Interviewer: The target is the putative quinol monooxygenase YgiN from Bacillota.

Target sequence: MITLIAKLKAQPGKEALLADECVKLAKNVREHEQGCLMYIPHVSTENPAEIVFFEKYIDQEAFHAHGQTPYFKAYKEKCGELAEGNSKIQFIKELI

Starting minibinder: SATEGLSPAERERREAAVNRALAVMNMAGPANIDEYLEEVEDDPLVMELLLKHYVALRAEYERKAAETGDPEAAEEARETAEQIRIIRERMRRR

Predicted starting complex, target first:
């Protein structure tokens, strides 16, 4: 079980465009990735430029496979145009 | 067998390093991998695992391209080779 938070920040004026790409990505992940148990983009209510994904994978193989999908690669290209800097990933563990 | 003889704490640290290496591999491309490598450069285990994963991935794409003629697989192999070159160059500077 791999649980993580992925944070990224939109370039000024591109908040809605980035959010749209994150939603499009999440739809593909939920439709095609049986090993991805949770994939939910959120926007910060304190800073509309900040997006947080909550992600859960059954194992490392599923997490690796996510990175190899064509729609994730397409998403990464869009992030180069819309996001400020790189995504930041924090691995977390459920306490319950 | 790579975890054989490791204490529970060492196994946990290696598993975390594998996860971090996979995160870098998922997020990085040739244009931005240096920034990701800077974020993990305090952990030589992550760099070693990342290189190992990239070498295996390139071999897989090369085999797929040779067997199928798929131009996407050939391009993936070339991109992966460039990432390996960058990783090795940074490891030499340490």
């Amino acid at each position: 079980m791999i649980t993580l938070i992925a944070k990224l920040k939109a370039q000024p004026g591109k908040e809605a465009l980035l959010a749209d790409e994150c939603v499009k990505l999440a739809k593909n992940v939920r439709e095609h990735e049986q090993g991805c148990l949770m994939y939910i983009p959120h926007v910060s209510t304190e800073n509309p430029a900040e997006i947080v994904f909550f992600e859960k994978y059954i194992d490392q193989e599923a997490f690796h496979a996510h990175g190899q999908t064509p729609y994730f690669k397409a998403y990464k290209e869009k992030c180069g145009e819309l996001a400020e800097g790189n995504s930041k990933i924090q691995f977390i563990k459920e306490l319950i | 067998s790579a975890t054989e003889g490791l204490s529970p704490a060492e196994r946990e640290r290696r598993e975390a390093a594998v996860n971090r290496a996979l995160a870098v591999m998922n997020m990085a491309g040739p244009a931005n991998i240096d920034e990701y490598l800077e974020e993990v450069e305090d952990d030589p285990l992550v760099m070693e695992l990342l290189l190992k994963h990239y070498v295996a991935l390139r071999a897989e794409y090369e085999r797929k391209a040779a067997e199928t003629g798929d131009p996407e697989a050939a391009e993936e192999a070339r991109e992966t080779a460039e990432q390996i070159r960058i990783i090795r160059e940074r490891m030499r500077r340490r």

All structures and binding outcomes here are computational predictions, not measurements.

Does Y36N/E39Q/E76W make the binder stronger or weaker?

Designer: Weaker, by prediction, so the starting design remains the parent. Binder N36 hydrogen-bonds to target N86 where tyrosine packed against it, while E39Q and E76W remove salt bridges to target K88 and K73. Losing those charge pairs may matter, but no replacement is isolated.

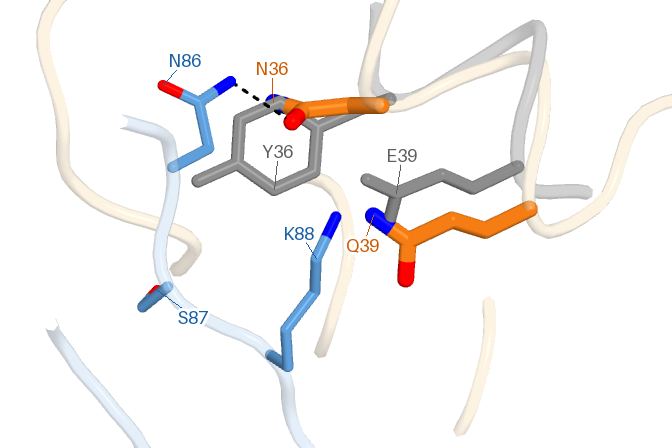
Y36N/E39Q beside target N86, S87 and K88, with old side chains gray, new ones orange and target residues blue. The close-ups each come from a single predicted structure, whose polar contacts are dashed; the text counts only contacts that most of the models share.

Interviewer: Does M27Y reduce binding?

Designer: No, predicted binding increases, and this becomes the parent. On the binder's first helix, tyrosine keeps methionine's contacts with target F72 and I89 and also reaches S87. A ring with a polar tip may suit this partly greasy, partly polar patch.

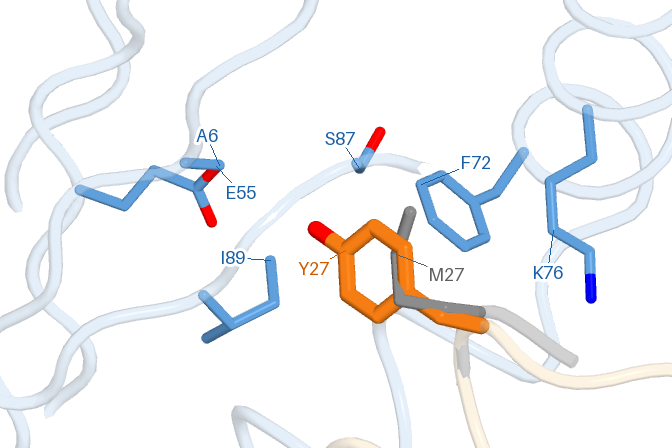
M27Y among target A6, E55, F72, K76, S87 and I89.

Interviewer: True or false: E15R/L22V/E76S weakens the binder.

Designer: False; modelled binding barely shifts, and the parent stays. Binder R15 keeps a backbone hydrogen bond to target Q60. The shorter V22 loses target Q60 but holds F63 and H64, and S76 gives up the salt bridge to target K73, which thus looks dispensable.

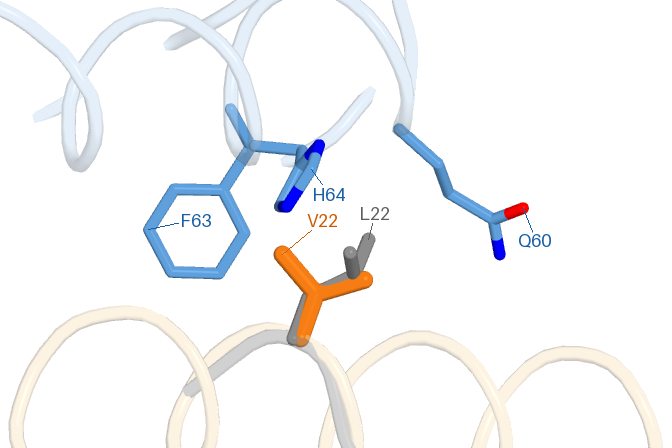
L22V beside target Q60, F63 and H64.

Interviewer: How does E35Y/Y36Q/E76D bind compared with the parent?

Designer: More weakly in the prediction, so it is dropped. On the binder's second helix, Y35 rests against target N86 without glutamate's hydrogen bond. Q36 loses tyrosine's packing on target N86 and its bond to the S87 backbone. D76 no longer pairs with target K73, but that loss is tolerated in the previous design, so I suspect the second helix.

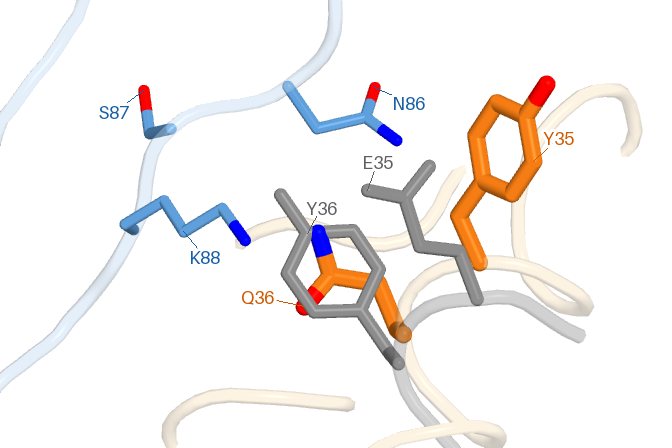
E35Y/Y36Q near target N86, S87 and K88.

Interviewer: Can N26I/Y27V/E72D be regarded as beneficial?

Designer: No, it is predicted to be detrimental. Binder I26 packs against target F63, G67 and F72 but cannot make asparagine's hydrogen bond to the F63 backbone. V27 only grazes the target where tyrosine lay snugly, and binder position 72 makes no lasting contact either way. Either loss could contribute.

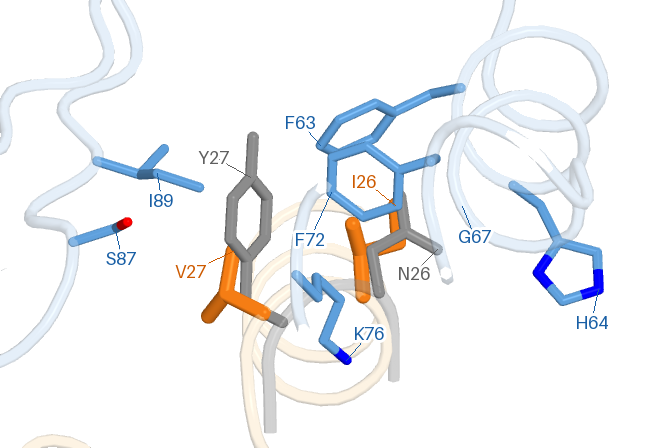
N26I/Y27V with target residues including F63, G67, F72 and I89.

Interviewer: Is N26E tolerated without loss of affinity?

Designer: No, predicted affinity falls sharply. Glutamate also touches target F63, G67 and F72 and loses the bond to the F63 backbone. Asparagine's amide can donate a hydrogen to a backbone carbonyl; a carboxylate cannot, and burying its charge probably adds a penalty.

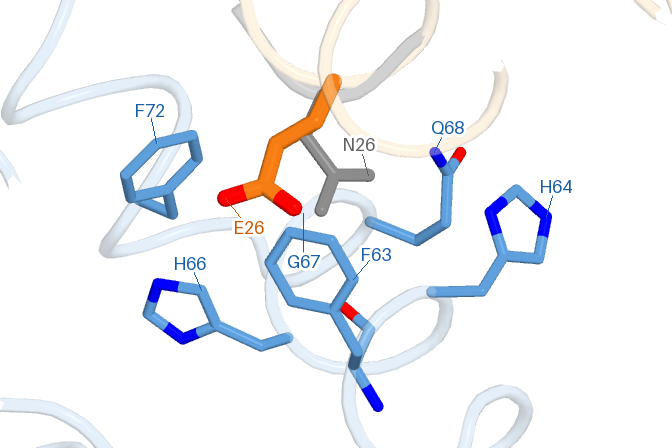
N26E amid target F63, H64, H66, G67, Q68 and F72.

Interviewer: Pick the word for N32T: stronger or weaker?

Designer: Neither; computed binding is about equal, and the parent stays. In this binder loop, threonine keeps asparagine's packing against target N86 but loses its hydrogen bond, suggesting that bond contributes little.

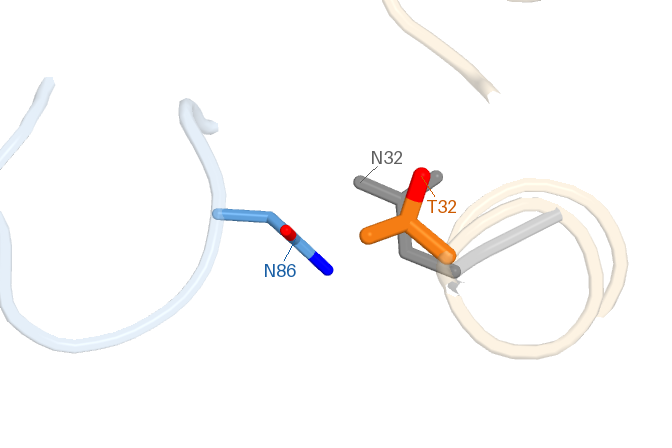
N32T next to target N86.

Interviewer: Does E72I reduce binding?

Designer: No, predicted binding holds, though the replacement is not kept. Neither side chain at this spot on the binder's fourth helix steadily touches the target, which may explain why removing the charge matters so little.

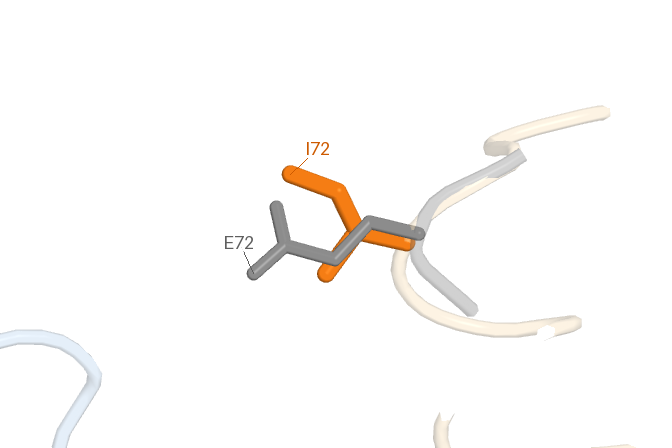
E72I, with the old binder laid onto the new pose and no target residue close enough to draw.

Interviewer: True or false: N32Y makes a weaker binder.

Designer: True, according to the prediction. Tyrosine lies against target G85 and N86 and loses the hydrogen bond to N86. Threonine loses that bond harmlessly, so the ring's bulk in this loop is the likelier problem.

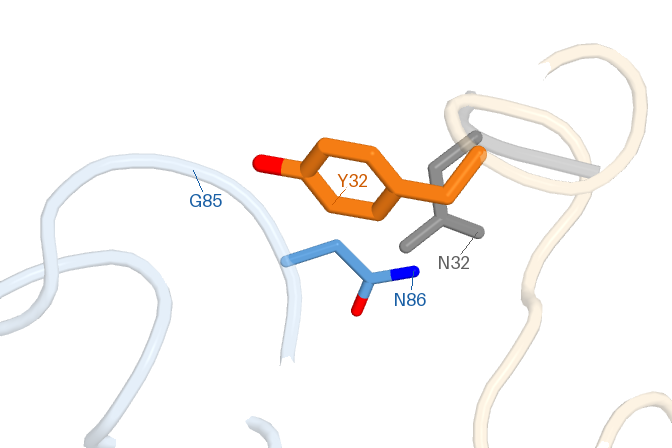
N32Y beside target G85 and N86.

Interviewer: How does L22V alone compare with the parent?

Designer: It is expected to bind about as well, and leucine stays. Valine again gives up target Q60 while keeping F63 and H64, and binder M25 now touches that histidine too. A smaller hydrophobic side chain seems sufficient here.

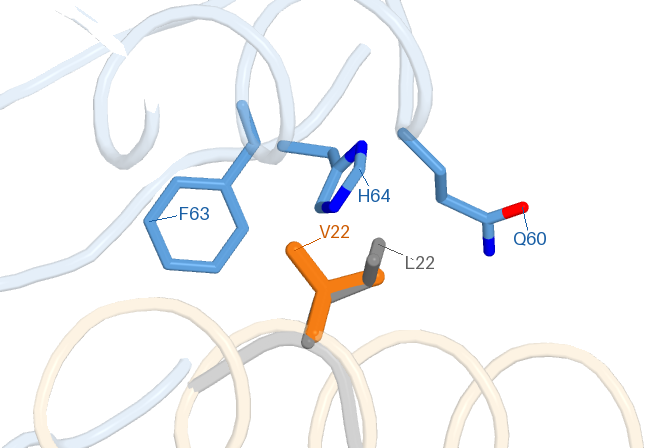
L22V with target Q60, F63 and H64.

Interviewer: Is N26D beneficial for engaging the target?

Designer: No, it is predicted to be severely detrimental. Aspartate gains hydrogen bonds to target H64 and Q68 but loses the one to the F63 backbone, and binder Y36 loses its bond to target S87. Since aspartate is nearly asparagine's size, the missing donor and added charge are the likely causes.

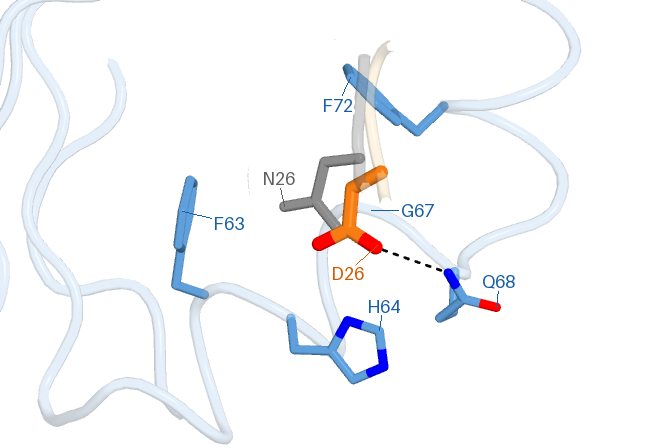
N26D among target F63, H64, G67, Q68 and F72.

Interviewer: Is Y27Q/Y54M/R85E tolerated?

Designer: Yes, with predicted affinity about unchanged, so the parent stays. Binder Q27 loses target F72 but still touches I89 and hydrogen-bonds to S87. Binder positions 54 and 85 have no stable contact before or after. Reaching both target S87 and I89 may matter more than having a ring, although the accompanying replacements blur that comparison.

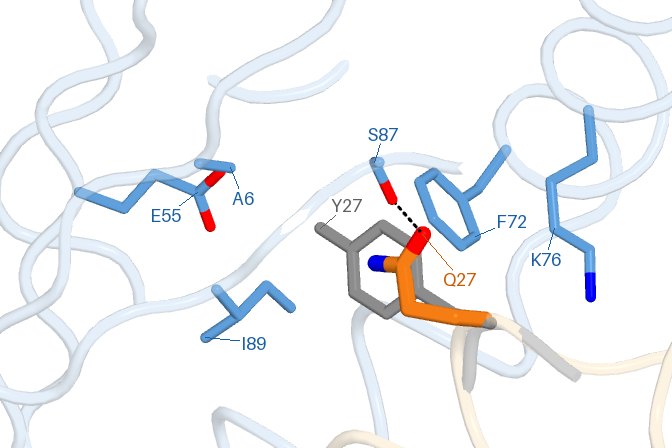
Y27Q among target A6, E55, F72, K76, S87 and I89.

Interviewer: Stronger or weaker with H53Q?

Designer: Stronger, by prediction, and it becomes the parent. Histidine on the binder's third helix only brushes target H64, and glutamine makes no persistent contact. Elsewhere, binder N19 gains packing against target I2, and binder E15 loses its backbone bond to target Q60. These contacts do not clearly explain the gain.

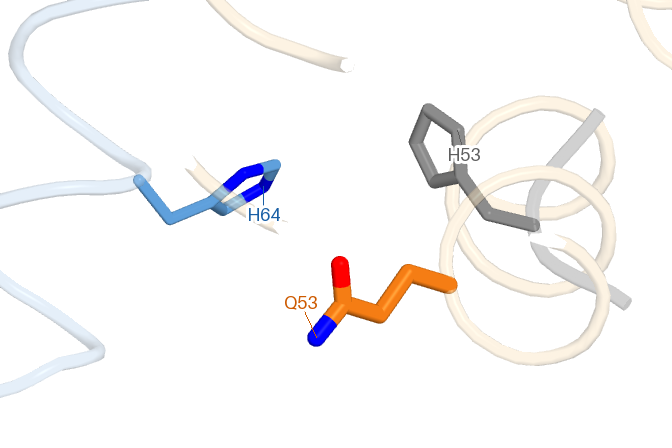
H53Q near target H64.

Interviewer: Does A23L reduce binding?

Designer: Yes, modelled binding drops. Alanine on the binder's first helix nestles against target F63, I89 and F91. Leucine loses F63, while binder R20 loses its contacts with target I89 and F91, and binder A28 its backbone bond to target K76. The larger side chain probably wedges the surfaces apart.

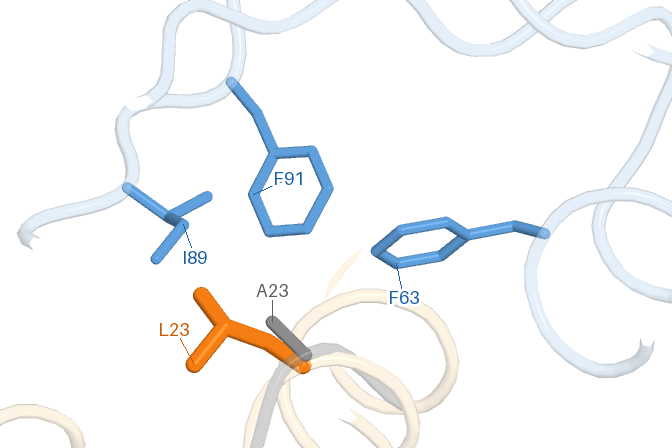
A23L against target F63, I89 and F91.

Interviewer: True or false: A2P/R14Y/T80I weakens binding.

Designer: False; predicted binding strengthens, making this the parent. These positions, in the binder's opening loop, first helix and fourth helix, have no steady target contact before or after. Binder L57 gains packing against target Q68. An indirect effect on the binder's shape is possible, but the cause is unclear and no single replacement earns the credit.

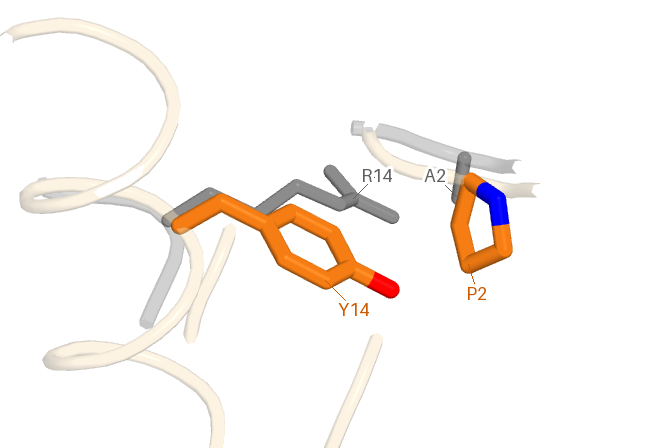
A2P/R14Y, with no target residue near enough to draw.

Interviewer: Describe how V18Y binds compared with the parent.

Designer: About the same in the prediction, so it is not kept. Valine and tyrosine both rest against target Q60 from the binder's first helix, and the larger ring finds no additional partner.

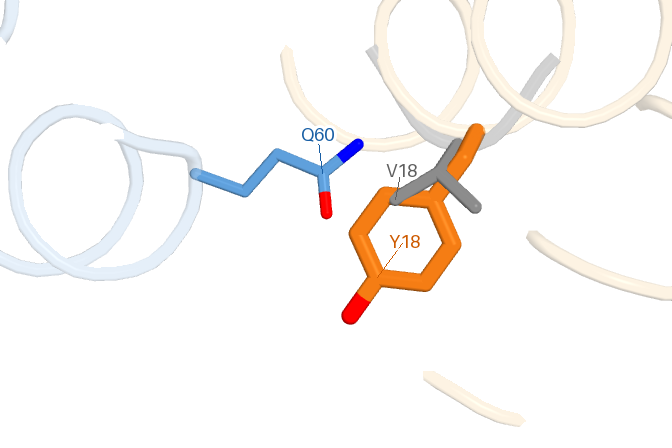
V18Y beside target Q60.

Interviewer: Which design is best overall?

Designer: The one carrying A2P/R14Y/M27Y/H53Q/T80I. It is predicted to bind far better than the start, with a confidently modelled interface.

Final sequence: SPTEGLSPAERERYEAAVNRALAVMNYAGPANIDEYLEEVEDDPLVMELLLKQYVALRAEYERKAAETGDPEAAEEAREIAEQIRIIRERMRRR

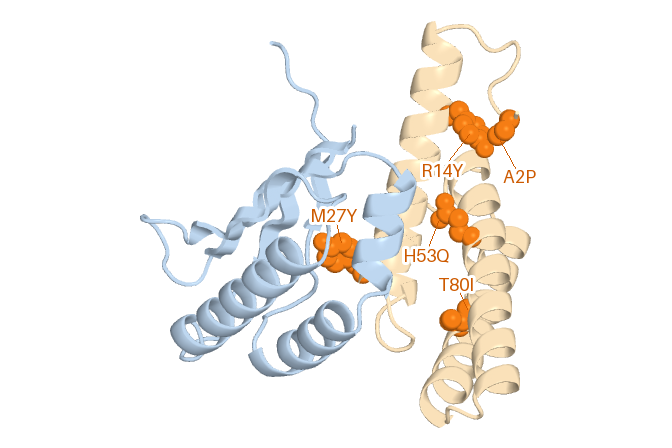
The final complex, with the target pale blue, the binder pale orange and side chains that differ from the start as orange spheres.

Interviewer: What does this target want from a binder?

Designer: The predictions favor a first helix fitted closely against target F63, F72, I89 and F91. On that helix they favor a small alanine at 23, asparagine at 26 to bond with the target F63 backbone, and a side chain at 27 that reaches target S87 and I89: tyrosine, or possibly glutamine. Leucine or valine serves at 22. Binder N19 and R20 add hydrogen bonds to target Q60 and I89, though neither is varied.

Beside that core, the predictions favor keeping binder E35, Y36 and E39 against target N86, S87 and K88, on evidence from combined replacements only. They also favor binder Q53 and the group P2, Y14 and I80, for reasons the contacts leave open. They disfavor bulk at binder positions 23 and 32 and, most strongly, an acidic side chain at 26.